The target was a bacterial GxxExxY protein: MSDLNVISGDIIKAAIEVHKELGPGLLESVYRKCLAKVLRDMGYEVDEEIYLPLTFRGSVVEENAYRIDLLVNKSVIVEVKSVGELKPLFSKQTGTYLKLMDLQLGLLINFNVSLLKDGIKRIVNNFEQ

The starting binder was an antibody Fv, numbered sequentially along each chain: VH: QVQLQESGPGLVKPSQTLSLTCSFSGFSLSASEHAFGWIRQPSGKGLEWLAHIYWDDVKLYNPSLKSRLTISKDTSKNQVSLKITSVTAADTAVYFCAHSRVGNPFYRYWGQGTLVTVSS VL: DIQMTQSTSSLSASVGDRVTITCRASQSVLILLNWYQQKPGKAVKLLIYYSFLRRSGVPSRFSGSGSGTDYTLTISSLQQEDFATYFCQQGSPQSLTFGQGTKLEIK

Backbone model:
Amino acid sequence: MSDLNVISGDIIKAAIEVHKELGPGLLESVYRKCLAKVLRDMGYEVDEEIYLPLTFRGSVVEENAYRIDLLVNKSVIVEVKSVGELKPLFSKQTGTYLKLMDLQLGLLINFNVSLLKDGIKRIVNNFEQ
Amino acid sequence: QVQLQESGPGLVKPSQTLSLTCSFSGFSLSASEHAFGWIRQPSGKGLEWLAHIYWDDVKLYNPSLKSRLTISKDTSKNQVSLKITSVTAADTAVYFCAHSRVGNPFYRYWGQGTLVTVSS
Amino acid sequence: DIQMTQSTSSLSASVGDRVTITCRASQSVLILLNWYQQKPGKAVKLLIYYSFLRRSGVPSRFSGSGSGTDYTLTISSLQQEDFATYFCQQGSPQSLTFGQGTKLEIK
Repeated sequence: MSDLNVISGDIIKAAIEVHKELGPGLLESVYRKCLAKVLRDMGYEVDEEIYLPLTFRGSVVEENAYRIDLLVNKSVIVEVKSVGELKPLFSKQTGTYLKLMDLQLGLLINFNVSLLKDGIKRIVNNFEQ
Repeated sequence: QVQLQESGPGLVKPSQTLSLTCSFSGFSLSASEHAFGWIRQPSGKGLEWLAHIYWDDVKLYNPSLKSRLTISKDTSKNQVSLKITSVTAADTAVYFCAHSRVGNPFYRYWGQGTLVTVSS
Repeated sequence: DIQMTQSTSSLSASVGDRVTITCRASQSVLILLNWYQQKPGKAVKLLIYYSFLRRSGVPSRFSGSGSGTDYTLTISSLQQEDFATYFCQQGSPQSLTFGQGTKLEIK
């Protein structure tokens, strides 16, 4: 569990560097790609745009049901936004992804803010501190 | 602590009905989040999935065995049960129950298994 | 019904070896492919799910890959405790079918 806290701290540090360099107002894909590059330069394994099927009661109902923006070290989900304000649904969506992937920790990061700390939400699923 | 424990008759005669029970504990008890499966393993052989039940009573069965299988649950006792009708020697195996979170197509927690022998 | 084939039923290796175990599905399972470990007299343990995600507490030497019909489990540096039988299992529709198993034995 402490390893996940270290990883999330490094993700936040990397996101601050990206936001400091680029500023707000760009497309989500730009921030996602830049964040992935910074995290890889730090030595992390980063998977981008992971598509998962939805199974429901023994059937695949959609082959590409959800897309995970970033997965860091196979363990932390990062969802990237560039919106005027974060809606509560975005946090619940990230929580759903954590349950479906049986993962404990995710970050929801909105880059369209003046100070990046104000755009970050931490989402947990059965996380031990 | 999550625990799953199978119980069964040990020995069953051919043509009879085999009844198995899985008792579980240590889960957070949100009923909408739990699903359970039964898997068997004949001696020296692989794993065969039998049935799966969601806590809202939706059920899946191995198509090749479906006519002989009934999975059920008893929420008041924290138990999941499996019945297999018209047993033969081919039904001799170790029987496992296992747990998955609803929406996860994998079994995270398994019981230790219970041996059932079908013999005259 | 989807059939899961592990073409190698037994594999001999030494501590420290890199080992790869394969699993083939009769049709695509869309990364709904899981790997389990079973030691004699012990409960079955989930190792890998969604083809590549490692269950919490599973050592980092275990990794999974693959998509569509072809999947692999890799142990990067085999340890004494890794000698066991490994099963793949598909989680796609109608049934949750297992492969026949691959027994990993000490050389």

The site had three main parts. The target's Arg57–Gly58 loop met heavy-chain CDR-H2 and light-chain CDR-L3. Its helical residues Lys99 to Met101, with neighbouring Asp102, met heavy-chain Glu33, CDR-H3 and two light-chain tyrosines. Its largely nonpolar Ile50, Leu52, Pro53 and Val60 lay against the light chain. All structures and binding outcomes here were computer predictions, not measurements. Each trial was compared with the baseline, the best design up to that point.

Trial 1 made light-chain Phe52Gly, removing a ring that rested on target Ile50 and Lys74. Scoring suggested poorer binding. The variant could not be placed reliably, but glycine has no side chain and presumably left that surface uncovered.

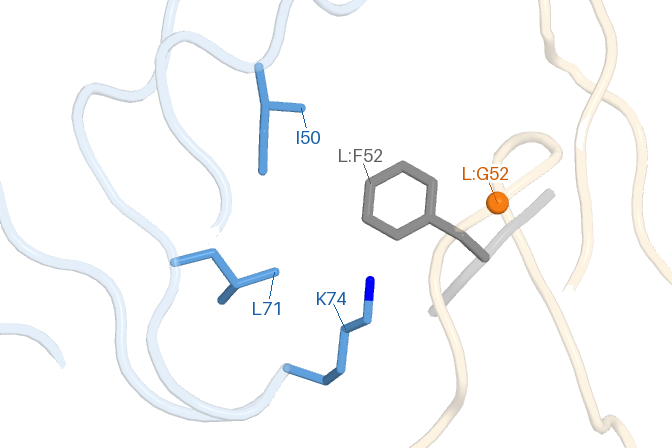
Light-chain Phe52Gly near target Ile50 and Lys74, with the old side chain gray, the new residue orange and the target's residues blue. In every panel, a dashed line is a polar contact in that particular model; only those that persist from model to model count as bonds in the text.

Trial 2 made heavy-chain Pro105Leu in CDR-H3, where the proline only grazed target Thr55. The change seemed to hurt predicted binding badly. No dependable structure emerged, and so slight a contact hardly explained the loss. The proline may have mattered by holding the loop in shape.

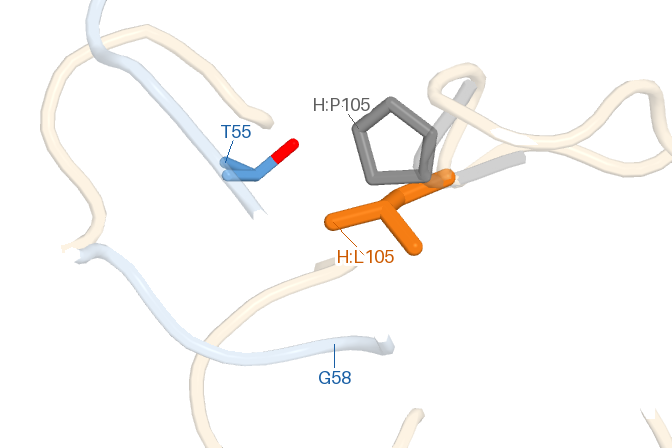
Heavy-chain Pro105Leu near target Thr55 and Gly58.

Trial 3 paired heavy-chain Arg108Lys with light-chain Ser92Ala. The arginine formed a salt bridge with target Asp102, and the serine brushed target Gly58 and Val60. For this pair, predicted binding got much better, and the variant became the baseline. Lysine kept the bridge, alanine made only light contacts, and heavy-chain Arg101 now lay against target Lys99. The loops may have settled more favourably, though neither mutation could be credited alone.

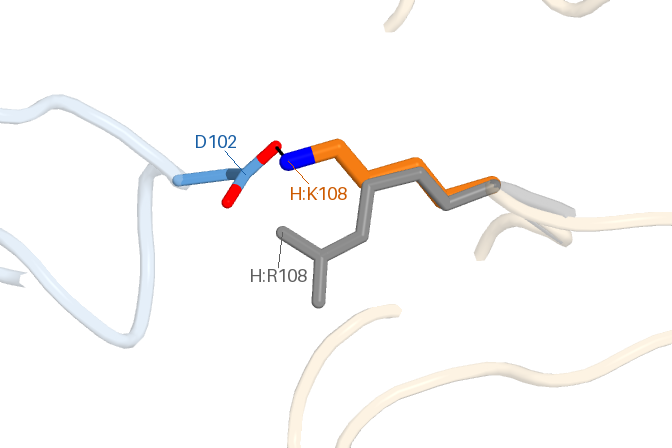
Heavy-chain Arg108Lys near target Asp102.

Trial 4 combined heavy-chain Arg101Lys with light-chain Gly91Glu. The arginine leaned on target Lys99 despite their like charges, and the glycine just reached target Thr55. Incorporating both was predicted to reduce affinity sharply. The new lysine made only glancing contacts, the glutamate found no lasting partner, and heavy-chain Glu33 lost its salt bridge to target Lys99, a likely part of the cost.

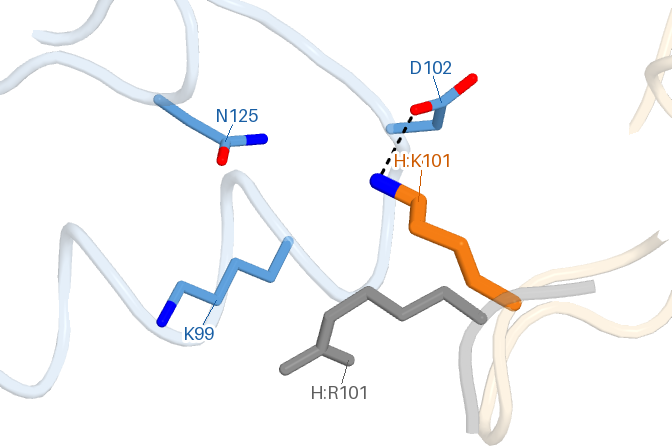
Heavy-chain Arg101Lys near target Lys99, Asp102 and Asn125.

Trial 5 made heavy-chain Arg101Glu alone, reversing the charge that lay against target Lys99. Scoring suggested far poorer binding, and the binding geometry was uncertain. Target Asp102 was also nearby and might have repelled a glutamate, or arginine's packing may have outweighed its charge penalty.

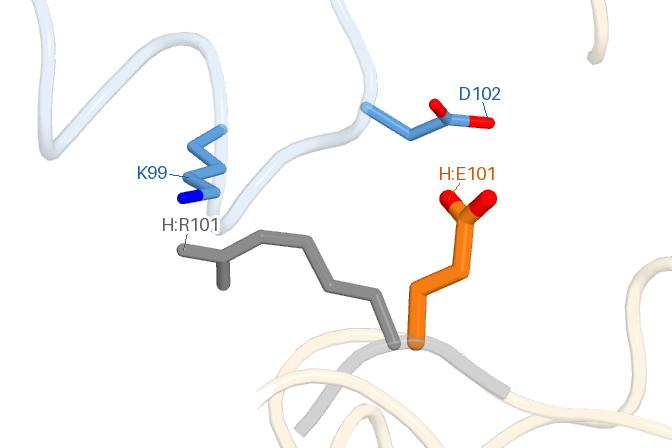
Heavy-chain Arg101Glu near target Lys99 and Asp102.

Trial 6 made heavy-chain Tyr54Trp and Leu60Glu in CDR-H2. The tyrosine lay against target Arg57 and hydrogen-bonded to the Gly58 backbone, while the leucine skimmed both residues. The changes seemed to do little to predicted binding, so the baseline stayed. Tryptophan covered both target residues without the hydrogen bond, glutamate made no stable contact, and heavy-chain Glu33 lost its salt bridge. Broader packing may have offset the losses.

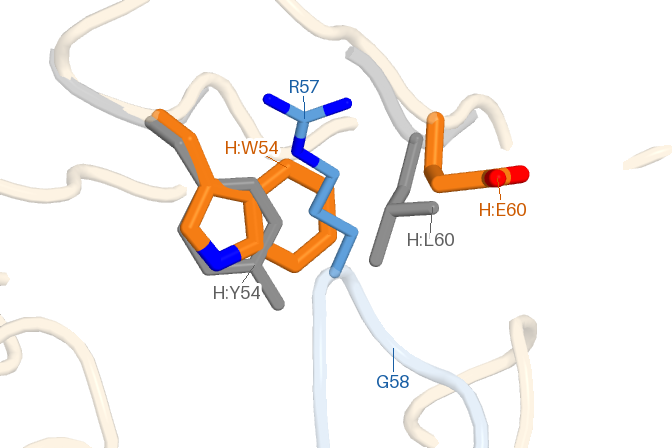
Heavy-chain Tyr54Trp and Leu60Glu near target Arg57 and Gly58.

Trial 7 joined heavy-chain Arg101Trp, at the contact with target Lys99, to light-chain Leu32Ile, where the leucine covered target Pro53 and Thr55. Here, modelled binding got worse. Tryptophan merely grazed target Asp102, and isoleucine kept only the Pro53 contact. Heavy-chain Asn104 and light-chain Tyr50 also lost their hydrogen bonds to the target helix, suggesting a disturbance beyond the mutated sites.

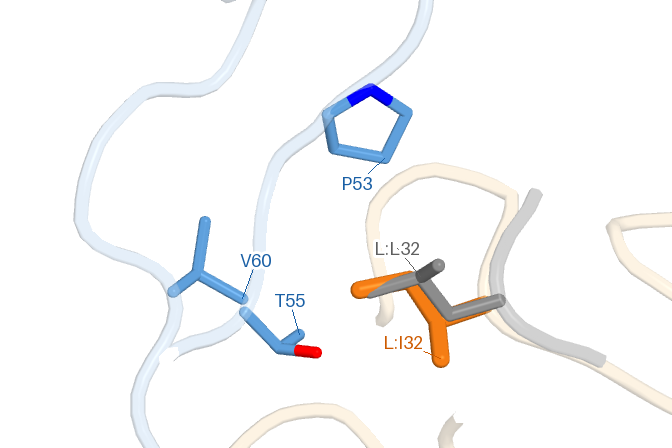
Light-chain Leu32Ile near target Pro53 and Thr55.

Trial 8 made heavy-chain Asn104Leu and Pro105Arg. The asparagine hydrogen-bonded to the backbone of target Lys99 and Leu100, and the proline sat lightly by target Thr55. Incorporating the pair was predicted to reduce affinity greatly. There was no trustworthy structure, but a leucine side chain cannot make those bonds, and losing the proline may again have unsettled the loop.

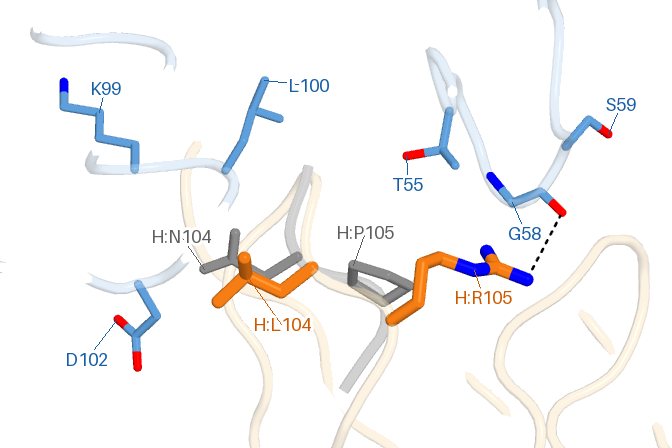
Heavy-chain Asn104Leu and Pro105Arg near target Thr55, Lys99 and Leu100.

Trial 9 made heavy-chain Ser28Tyr in CDR-H1, where the serine scarcely reached target Asn126. Scoring suggested essentially unchanged binding, and the mutation was not kept. The tyrosine found no steady partner, which fitted a peripheral position, although light-chain Pro93 gained contact with target Ser59.

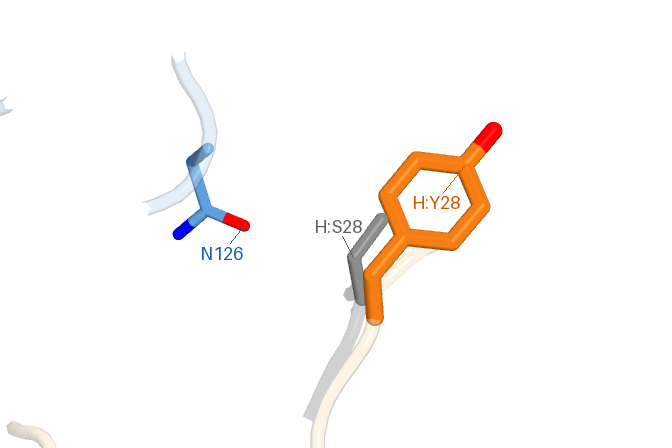
Heavy-chain Ser28Tyr near target Asn126.

Trial 10 made heavy-chain Val58Asp, replacing a side chain that pressed against target Arg57. The change seemed to hurt predicted binding, even though the aspartate formed a salt bridge with that arginine. Heavy-chain Asp56 already supplied such a bridge, so a second acid probably did not repay the lost nonpolar contact and the cost of shedding water.

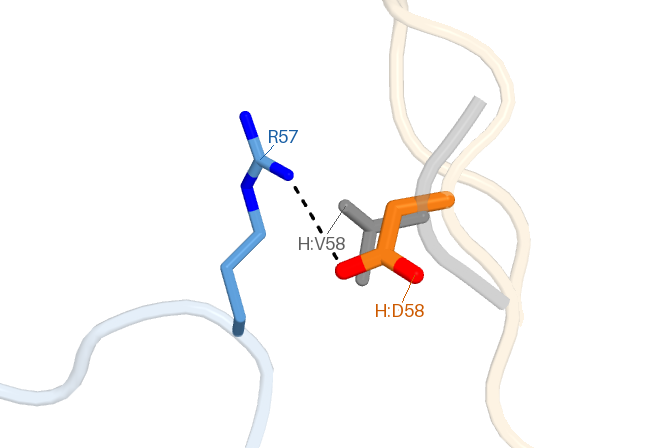
Heavy-chain Val58Asp near target Arg57.

Trial 11 made light-chain Tyr50Trp and Ala92Tyr. The original tyrosine lay on target Leu52 and bonded to the Leu100 backbone, while the alanine brushed target Val60 and nearby residues. With these two, predicted binding stayed about where it was, and neither was kept. Tryptophan preserved both interactions and added target Pro53, the new tyrosine met target Val60, and light-chain Pro93 packed more extensively. Extra contact apparently brought no net benefit.

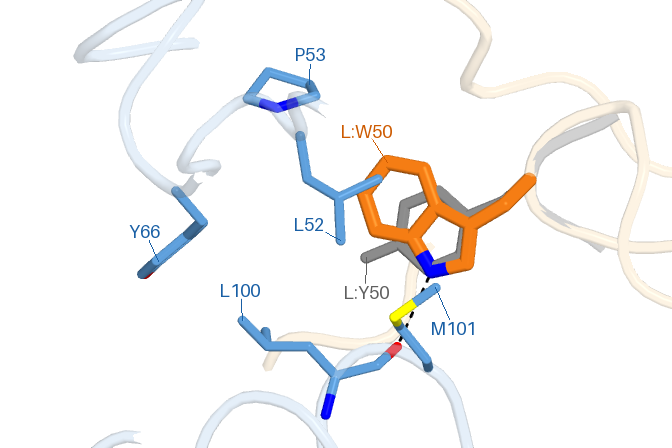
Light-chain Tyr50Trp near target Leu52, Pro53 and Leu100.

Trial 12 made light-chain Phe52Leu and Pro93Ser. The phenylalanine covered target Ile50 and Lys74, and the proline lightly touched target Gly58. Incorporating both was predicted to boost affinity, giving a new baseline. Leucine retained only the Lys74 contact and serine still made little contact, but light-chain Gln94 gained a hydrogen bond to the target Arg57 backbone and packing on Gly58. Removing the proline perhaps let its neighbour fit better.

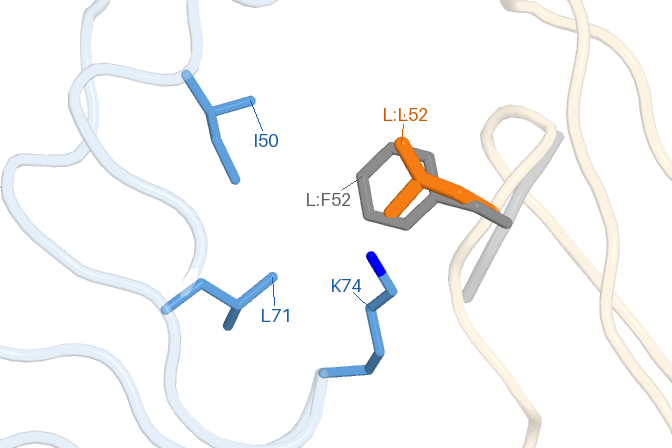
Light-chain Phe52Leu near target Ile50 and Lys74.

Trial 13 made light-chain Leu52Phe, restoring the ring where leucine touched target Lys74 while keeping light-chain Ser93. Scoring suggested better binding, and this became the baseline. The ring regained target Ile50, probably through its longer reach. This implied that the serine had driven the previous gain despite the leucine.

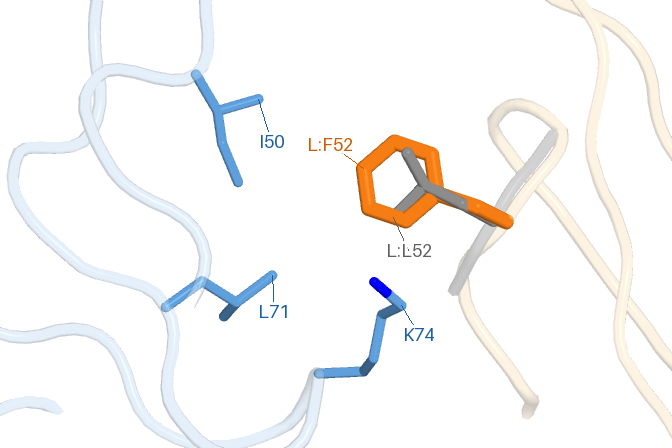
Light-chain Leu52Phe near target Ile50 and Lys74.

Trial 14 made heavy-chain Val58Pro at the contact with target Arg57. The change seemed to make no real difference to predicted binding, so valine stayed. Proline preserved the packing, suggesting that another small nonpolar residue could serve where aspartate had not.

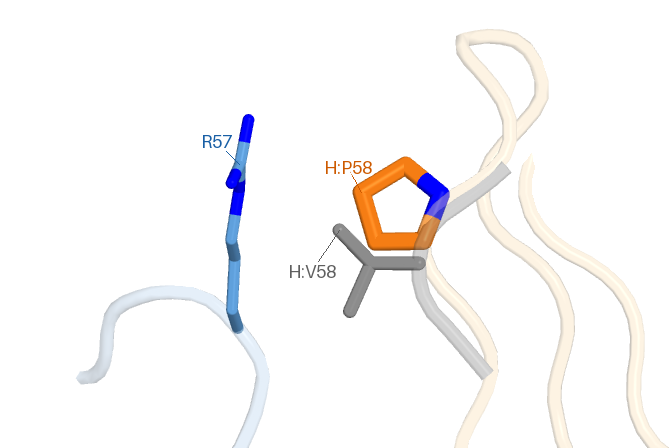
Heavy-chain Val58Pro near target Arg57.

Trial 15 made heavy-chain Tyr54Val and Leu60Tyr. The original tyrosine engaged target Arg57 and Gly58, which the leucine only skimmed. In this case, predicted binding got much worse. The new tyrosine packed against target Arg57 and bonded to its backbone, but the new valine made no lasting contact. Heavy-chain Asp56 and Val58 lost their hold on that arginine, and light-chain Gln94 lost a hydrogen bond to target Ser59. A ring at heavy-chain position 54 probably supported this whole network.

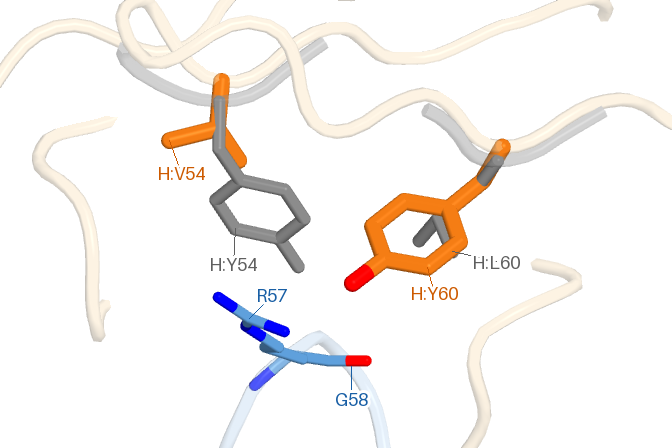
Heavy-chain Tyr54Val and Leu60Tyr near target Arg57 and Gly58.

Trial 16 paired heavy-chain Leu29Asn with light-chain Ala92Leu. The original leucine had no stable target contact, and the alanine grazed target Gly58 and Val60. Incorporating both was predicted to reduce affinity. Asparagine also stayed clear of the target, while the new leucine met target Val60 and light-chain Gln94 lost its bond to target Arg57. Bulk alone was a doubtful explanation, since trial 11 had accommodated tyrosine there, and the asparagine might have disturbed the antibody's own packing.

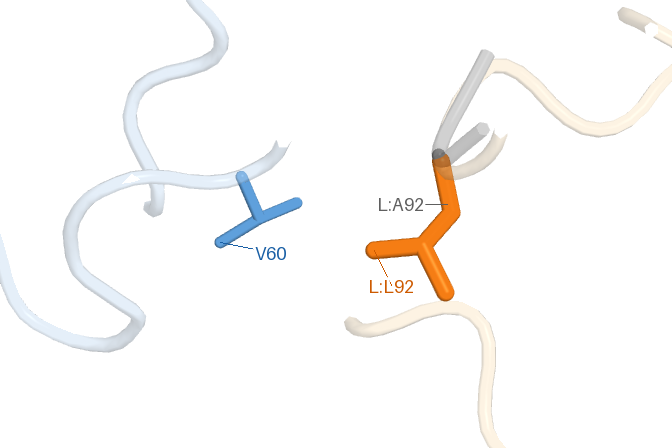
Light-chain Ala92Leu near target Val60.

Trial 17 combined heavy-chain Leu60Ile with light-chain Tyr50Lys. The leucine brushed target Arg57 and Gly58, while the tyrosine held target Leu52 and the Leu100 backbone. Scoring suggested poorer binding. Both replacements made only faint contacts. Heavy-chain Gly103 gained a backbone hydrogen bond to target Thr55, but heavy-chain Glu33 and Asn104 lost their bonds to the target helix. Losing the ring was the likelier cause, though it was not tested alone.

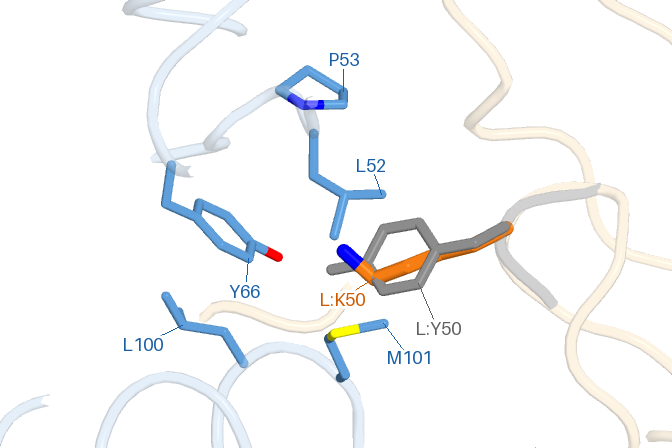
Light-chain Tyr50Lys near target Leu52, Pro53 and Leu100.

The best design came from trial 13 and was predicted to bind far better than the start, with a confidently modelled interface. It carried heavy-chain Arg108Lys and light-chain Ser92Ala and Pro93Ser: VH: QVQLQESGPGLVKPSQTLSLTCSFSGFSLSASEHAFGWIRQPSGKGLEWLAHIYWDDVKLYNPSLKSRLTISKDTSKNQVSLKITSVTAADTAVYFCAHSRVGNPFYKYWGQGTLVTVSS VL: DIQMTQSTSSLSASVGDRVTITCRASQSVLILLNWYQQKPGKAVKLLIYYSFLRRSGVPSRFSGSGSGTDYTLTISSLQQEDFATYFCQQGASQSLTFGQGTKLEIK

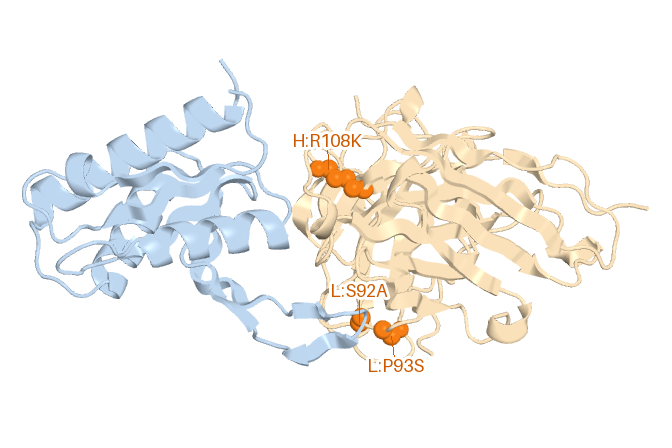
The final complex, with the target pale blue, the binder pale orange and side chains differing from the start as orange spheres.

Around target Arg57, the predictions favoured an aromatic ring at heavy-chain position 54, the existing acid at 56 and a small nonpolar residue at 58. Light-chain Gln94 hydrogen-bonded to the same target loop, and the design fared better with serine than proline just before it.

At the target helix and Asp102, they favoured retaining the salt bridges from heavy-chain Glu33 and Lys108, the hydrogen-bonding amide of heavy-chain Asn104, and heavy-chain Arg101 and Pro105. Light-chain Tyr49 and heavy-chain Phe106 also packed there but were never varied. Against the target's nonpolar strand residues, they favoured aromatic rings at light-chain positions 50 and 52.

The predictions argued against replacing those rings with small or charged residues, removing the CDR-H3 proline, or adding an acid merely because a target lysine or arginine lay nearby.